The target was a fibronectin type-III domain-containing protein from Ovalentaria.

Target sequence: SQNESSITLQWNKINNNISFVLQYDGTETNISSPAGDGPVIHTVTSLTAGTKYTFTLFSVLDNVRSSGVSIAAVTKPQNAEGFRSSIQDESSITLQWNKINNSTSFVLQFNGSETFISSPDGDGPVTHTVSSLTAGTRYTFTLFSVFESIRSSGVQLTAVT

Starting nanobody, numbered sequentially like the target: QVQLQESGGGLVQAGGSLRLSCAVSGSLSSLYSLDWYRQAPGKQRELVASLTKDGRTAYADSVKGRFTITRDNAKNTVYLQMNSLKPEDTAVYYCHAAFEYLGPVDFYFIYWGQGTQVTVSS

A model of the two together, with the target as the first chain:
């Protein structure tokens, strides 16, 4: 299943005659100036995980837009699916998981060490073998998806050599 | 408002060293990571090194053991020490920062520097 995110944006109200347009992902949303003296607050919902968005905010007076102010943001990527061990022996463990897309890489964490793993070409599962392990030992691995340097929450797997 | 300014690029012979600097203006209180990317002509921009707010580092395989990312909190500056440079390291290097949104959602604000050219001659 796909995780969805939301963001609450906040900016200073100018006056009651100024409204706003928020543009992102090919859509526009009209935002009226609120009553009262507080900041303008707007929540954007249903954002897709592991996605880059550019939000552009325009001030509008009498149907005339400002030049706009933009900010780039990234949603947290989802964890990889299918994280599993496939081959084990006395000194190594081979791990597999499903590729997400060409823009999403991975970090594999165990024993306080981290290894960066690029998204592979092709459609097959991602495979990584950890070597030089102690026989008969339980190891816990944590796999993060990485998009634009942002990590997913992580998924764990325990395996024994 | 966060701004990133790179410096330290230039021309260097293969086997040489350079240190890139990225000055960060603004508050770092919600910082998630400071990172270096590079883009060679005709290629996609790629992550080179990453430094999380808790001090964890990650490096692309092509630079591991040769490049080191560090941070000077007193100067709000992140550095990339590049040793044993190769012609294939020639690229524009970009500073990149991610900041956590100050709410309960999984959202991050992204900032880029203007880039600094590194050219490694054979």
């Amino acid at each position: 299943s796909q995780n969805e995110s939301s963001i609450t944006l906040q900016w200073n109200k100018i006056n009651n005659n100024i409204s706003f347009v928020l543009q992102y992902d090919g859509t526009e949303t009209n935002i009226s100036s609120p009553a009262g003296d507080g900041p303008v607050i707007h929540t954007v919902t249903s954002l897709t995980a592991g996605t880059k968005y550019t939000f552009t905010l325009f001030s509008v007076l009498d149907n005339v837009r400002s030049s706009g102010v933009s900010i780039a943001a990234v949603t947290k990527p989802q964890n990889a699916e299918g994280f599993r061990s496939s081959i084990q022996d006395e000194s190594s463990i081979t791990l597999q998981w499903n590729k997400i897309n060409n823009s999403t890489s991975f970090v594999l964490q165990f024993n306080g060490s981290e290894t960066f793993i690029s998204s592979p070409d092709g459609d097959g599962p991602v495979t990584h073998t950890v070597s030089s392990l102690t026989a008969g030992t339980r190891y816990t691995f944590t796999l993060f998806s990485v998009f634009e340097s942002i990590r997913s929450s992580g998924v764990q797997l325990t395996a024994v050599t | 408002q966060v701004q990133l300014q790179e410096s330290g690029g230039g021309l260097v012979q293969a086997g040489g060293s350079l240190r890139l600097s990225c000055a960060v203006s603004g508050s770092l209180s919600s910082l998630y990571s400071l990172d270096w990317y590079r883009q060679a002509p005709g290629k996609q921009r790629e992550l080179v090194a990453s430094l999380t707010k808790d001090g964890r580092t990650a490096y692309a395989d092509s630079v591991k053991g040769r490049f080191t990312i560090t941070r000077d909190n007193a100067k709000n500056t992140v550095y990339l020490q590049m040793n044993s440079l190769k012609p294939e390291d020639t690229a524009v290097y970009y500073c990149h920062a991610a900041f956590e949104y100050l709410g309960p959602v999984d959202f991050y604000f992204i900032y880029w520097g203007q880039g600094t050219q590194v050219t490694v001659s054979s």

All structures and binding outcomes here were predicted by computer, and none was measured.

## Mutant 1

The nanobody substitution p.Ile110Ala, in CDR3, was predicted to impair binding relative to the starting design. It trimmed a branched hydrophobic side chain to a methyl group. Neither design docked convincingly, so no particular contact could be blamed.

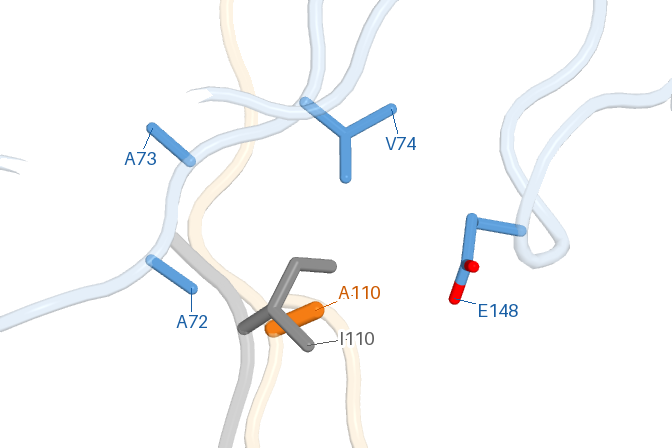
p.Ile110Ala near target Ala72, Val74 and Glu148, with the old side chain gray, the new one orange and target residues blue. The close-ups each come from a single predicted structure, whose polar contacts are dashed; the text goes by what most predictions agree on, which may be fewer bonds.

## Mutant 2

With p.Tyr32Leu in CDR1, the nanobody was predicted to bind worse. Leucine kept hydrophobic bulk but gave up the ring and hydroxyl, and the pose remained uncertain.

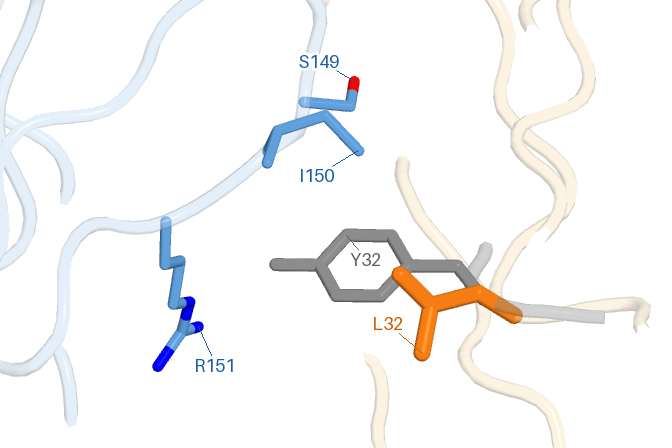
p.Tyr32Leu near target Ser149, Ile150 and Arg151.

## Mutant 3

p.Tyr32Pro was also predicted to impair binding. Proline removes a backbone hydrogen-bond donor and may have constrained CDR1, though there was no reliable complex to check this against.

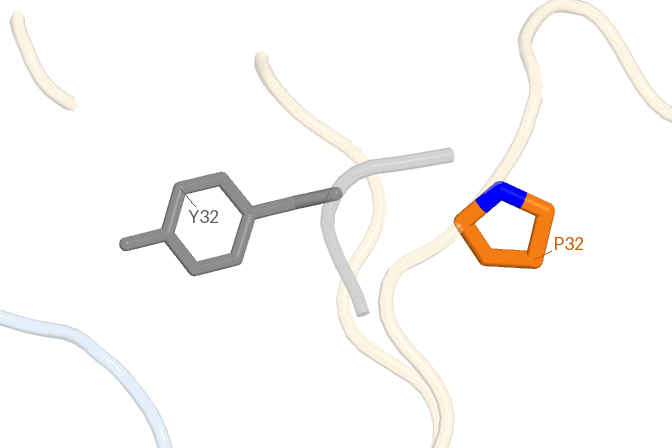
p.Tyr32Pro, with the old binder overlaid on the new pose and no target residue close enough to draw.

## Mutant 4

The combination p.Tyr32Gln + p.Asp106Gln + p.Tyr108His was predicted to bind worse. It made a CDR1 and a CDR3 tyrosine more polar and removed a negative charge from CDR3. The docking stayed unresolved, and the effects could not be separated.

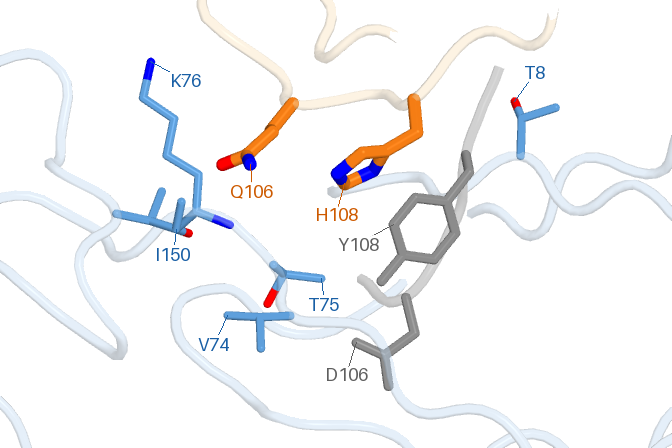
p.Tyr108His and p.Asp106Gln near target Val74, Lys76 and Ile150, with the old binder overlaid on the new pose.

## Mutant 5

On its own, p.Tyr108Gln was predicted to impair binding. This suggested that a flexible amide was a poor replacement for the CDR3 ring, although no dependable pose showed why.

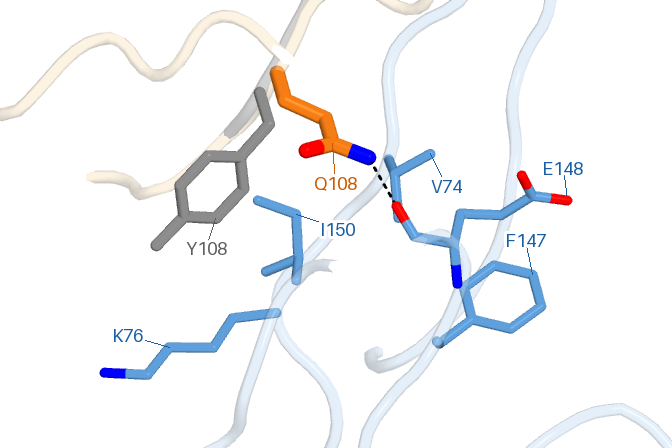
p.Tyr108Gln near target Val74, Lys76 and Ile150.

## Mutant 6

Worse binding was predicted for p.Tyr32Pro + p.Tyr108Leu + p.Phe109Tyr, again without a settled pose. The proline had already been unfavorable alone, so little could be learned about the CDR3 substitutions.

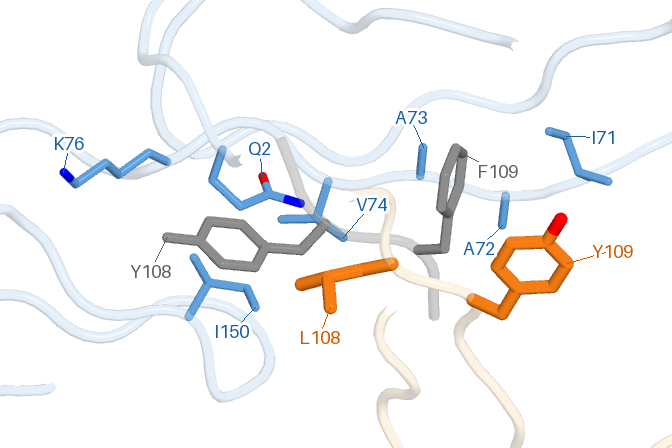
p.Tyr108Leu and p.Phe109Tyr near target Ile71, Ala73, Val74 and Ile150.

## Mutant 7

p.Ser33Tyr + p.Arg56Trp + p.Ile110Trp put a large aromatic residue into each CDR and was predicted to impair binding. The added bulk produced no credible docking, and the starting design remained the running best.

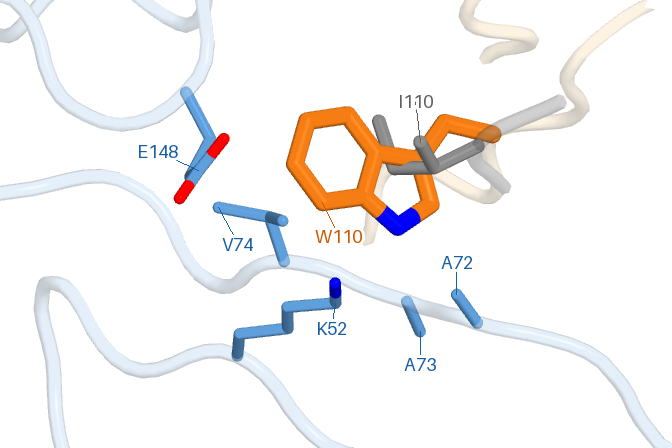
p.Ile110Trp near target Lys52, Ala72, Val74 and Glu148.

## Mutant 8

p.Pro104Ser, in CDR3, was predicted to improve binding and became the running best. The complex could now be interpreted, yet Ser104 itself made no consistent contact with the target. Perhaps removing the proline ring freed the loop to adopt a better-fitting shape.

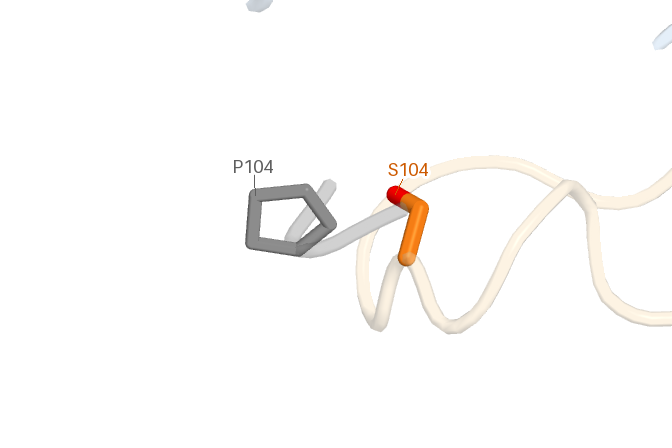
p.Pro104Ser, with no target residue close enough to draw.

## Mutant 9

Adding p.Ala58Leu in CDR2 was predicted to improve binding greatly, and it was carried forward. The alanine had only grazed target Glu114, whereas leucine lay against both Glu114 and Phe116. The longer hydrophobic side chain probably filled space beside the phenylalanine ring and the glutamate's methylenes, outweighing the loss of contact between nanobody Ile110 and target Glu148.

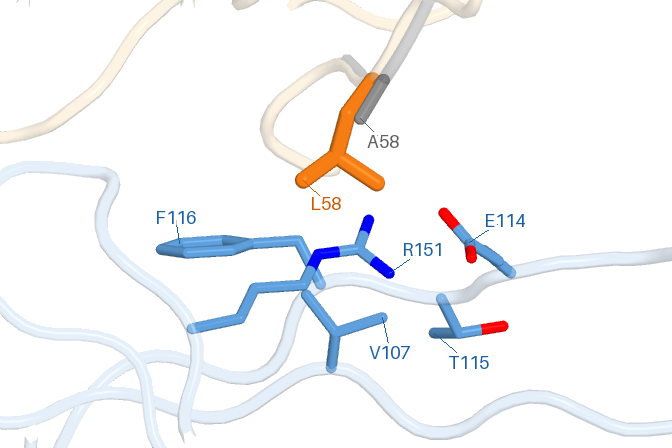
p.Ala58Leu near target Glu114, Thr115 and Phe116.

## Mutant 10

p.Asp35Tyr, in CDR1, was predicted to bind worse than the running best. Aspartate had hydrogen-bonded to target Ser149, while tyrosine merely rested against it. Nanobody Tyr32 and Tyr37 also lost their hydrogen bonds to the backbone of target Arg151 and Ser149, respectively, suggesting that the ring disrupted a close polar fit.

CDR3 contacts shifted too. Tyr101 left target Ile7 and hydrogen-bonded to Gln10, while Phe107 and Phe109 reached target Thr8 and Leu9, evidently without compensating.

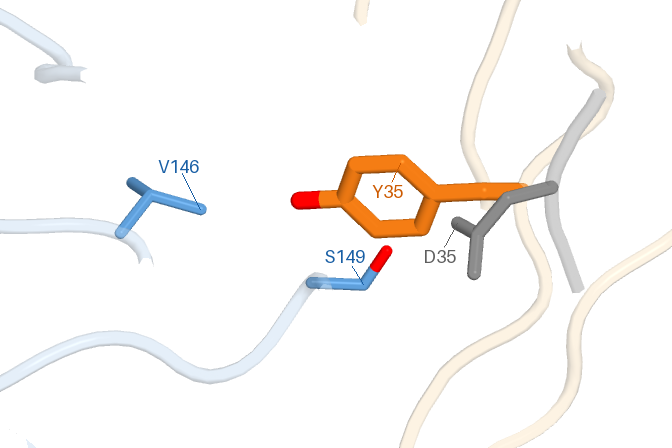
p.Asp35Tyr near target Val146 and Ser149.

## Mutant 11

Binding was predicted to improve with p.Tyr101Ser in CDR3, which joined the running best. Tyrosine had lain against target Ile7 and Thr8 and hydrogen-bonded to the Thr8 backbone, but serine only brushed Thr8. Nanobody Phe107 traded target Leu47 and Thr75 for Thr8, and nanobody Phe109 reached target Leu9.

The smaller residue may have let the loop settle more comfortably. The contacts did not really explain the gain, however, since the same new phenylalanine contacts had appeared with p.Asp35Tyr.

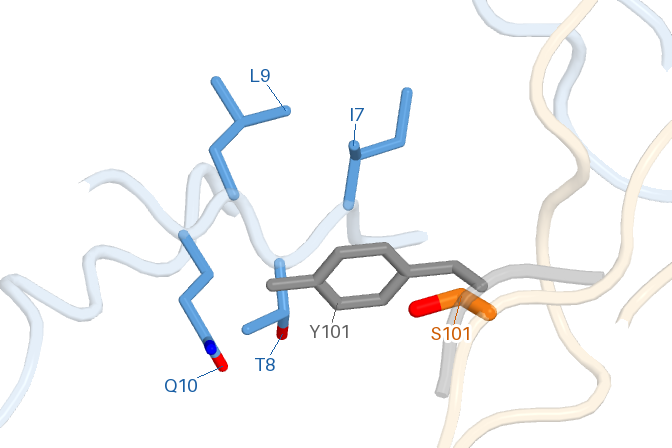
p.Tyr101Ser near target Ile7, Thr8, Leu9 and Gln10.

## Mutant 12

p.Tyr32Val + p.His96Ser + p.Tyr108Trp was predicted to bind far worse, and the complex lost its defined pose. In the running best, nanobody Tyr32 had leaned on target Ile150 and hydrogen-bonded to the Arg151 backbone. His96, in CDR3, had sat against target Glu148 and hydrogen-bonded to it. Tyr108 had also contacted Ile150, while its backbone paired with that of target Val74.

Valine and serine probably lacked the reach of the residues they replaced, and tryptophan may have crowded the site. No substitution could be singled out, but all three altered residues that held the same target loop.

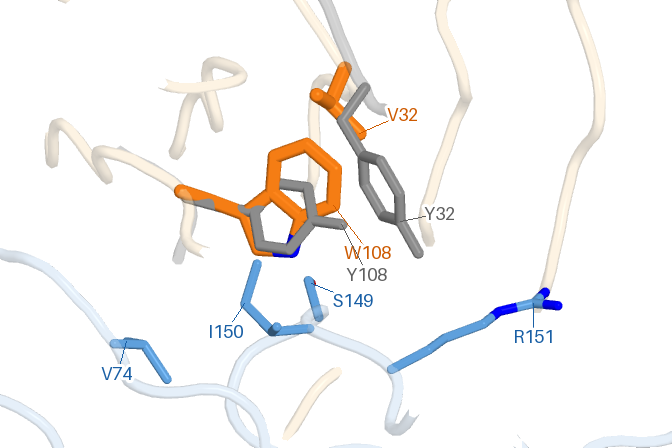
p.Tyr108Trp and p.Tyr32Val near target Val74, Ser149, Ile150 and Arg151.

## Mutant 13

The CDR3 combination p.Val105Pro + p.Phe107Ile + p.Ile110Thr was predicted to bind better and became the running best. Thr110 preserved isoleucine's backbone hydrogen bond with target Ala72 and its contact with Val74, and added packing and a hydrogen bond with Glu148. Threonine suits such a mixed site, being β-branched like isoleucine but carrying a hydroxyl.

Ile107 nestled against target Ser6 and Ile7, where phenylalanine had covered Ile7 and Thr8. Position 105 stayed peripheral, exchanging a glancing contact with target Lys76 for one with Ser6. Nanobody Ser104 now met target Ile7 and hydrogen-bonded to the Thr8 backbone, and nanobody Asp106 gained packing against Lys76, while Phe109 let go of target Leu9. The loop seemed to have reseated, so the credit belonged to the set as a whole.

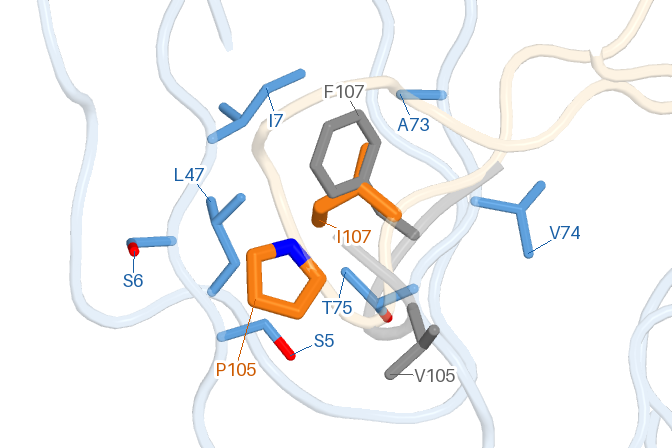
p.Phe107Ile and p.Val105Pro near target Ser5, Ser6, Ile7 and Thr75.

## Mutant 14

p.Tyr59Ser, in CDR2, left predicted binding about the same and was not kept. Both residues made only marginal contact with target Phe116, so the ring apparently contributed little.

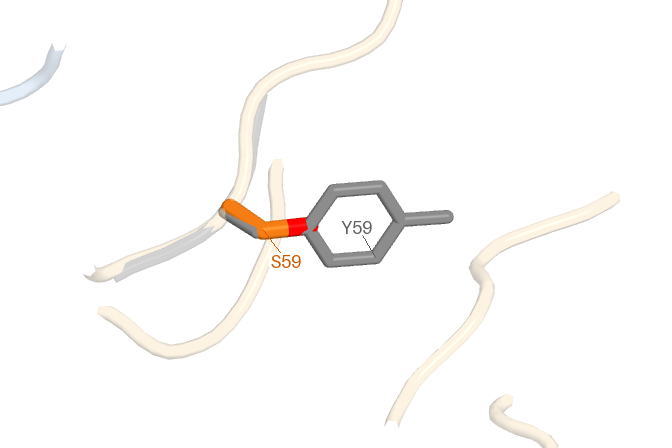
p.Tyr59Ser, with no target residue close enough to draw.

## Mutant 15

Predicted binding was essentially unchanged by p.Arg56Lys + p.Asp106Gln + p.Phe109Ile, and the running best stood. In CDR2, Arg56 had formed a salt bridge with target Glu114 while lying near the like-charged Arg151, whereas lysine made no lasting contact. Gln106 lost the salt bridge to target Lys76 but retained the packing and backbone hydrogen bond. Ile109 kept target Ala73 but no longer reached Ile7 or Ile71, and nanobody Ile107 picked up target Thr75.

Either the lost contacts mattered little, or relief of charge repulsion and the new packing offset them.

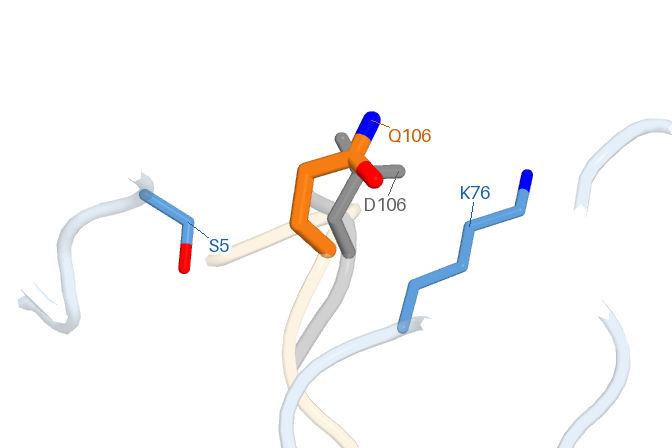
p.Asp106Gln near target Ser5 and Lys76.

## What the target wants from a binder

The best design overall was mutant 13, carrying p.Ala58Leu + p.Tyr101Ser + p.Pro104Ser + p.Val105Pro + p.Phe107Ile + p.Ile110Thr. It had a confidently modelled interface and was predicted to bind far better than the start.

Its sequence: QVQLQESGGGLVQAGGSLRLSCAVSGSLSSLYSLDWYRQAPGKQRELVASLTKDGRTLYADSVKGRFTITRDNAKNTVYLQMNSLKPEDTAVYYCHAAFESLGSPDIYFTYWGQGTQVTVSS

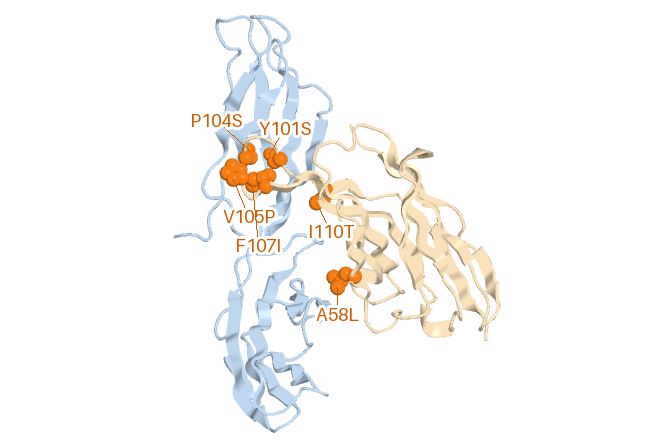
The whole final complex, with the target pale blue, the binder pale orange and side chains that differ from the start as orange spheres.

The predictions favored a close, largely polar fit around the target loop from Glu148 to Arg151. Nanobody Asp35 and framework Tyr37 hydrogen-bonded to Ser149, while His96, Thr110 and framework Trp112 did so to Glu148. The rings of Tyr32 and Tyr108 covered Ile150. At target Phe116, the predictions favored hydrophobic packing from nanobody Leu58, the clearest single gain, alongside framework Leu47.

CDR3 ran along the target strand, pairing the backbones of residues 106, 108 and 110 with Lys76, Val74 and Ala72. Small serines at 101 and 104 were favored, and the hydrophobic Ile107 and Phe109 met target Ile7.

The predictions argued against a bulky ring at nanobody position 35, proline at 104, and replacing Tyr32 or Tyr108 with the residues tried. Position 59 tolerated a smaller side chain, and the salt bridges from 56 and 106 appeared dispensable, at least in the combination tested.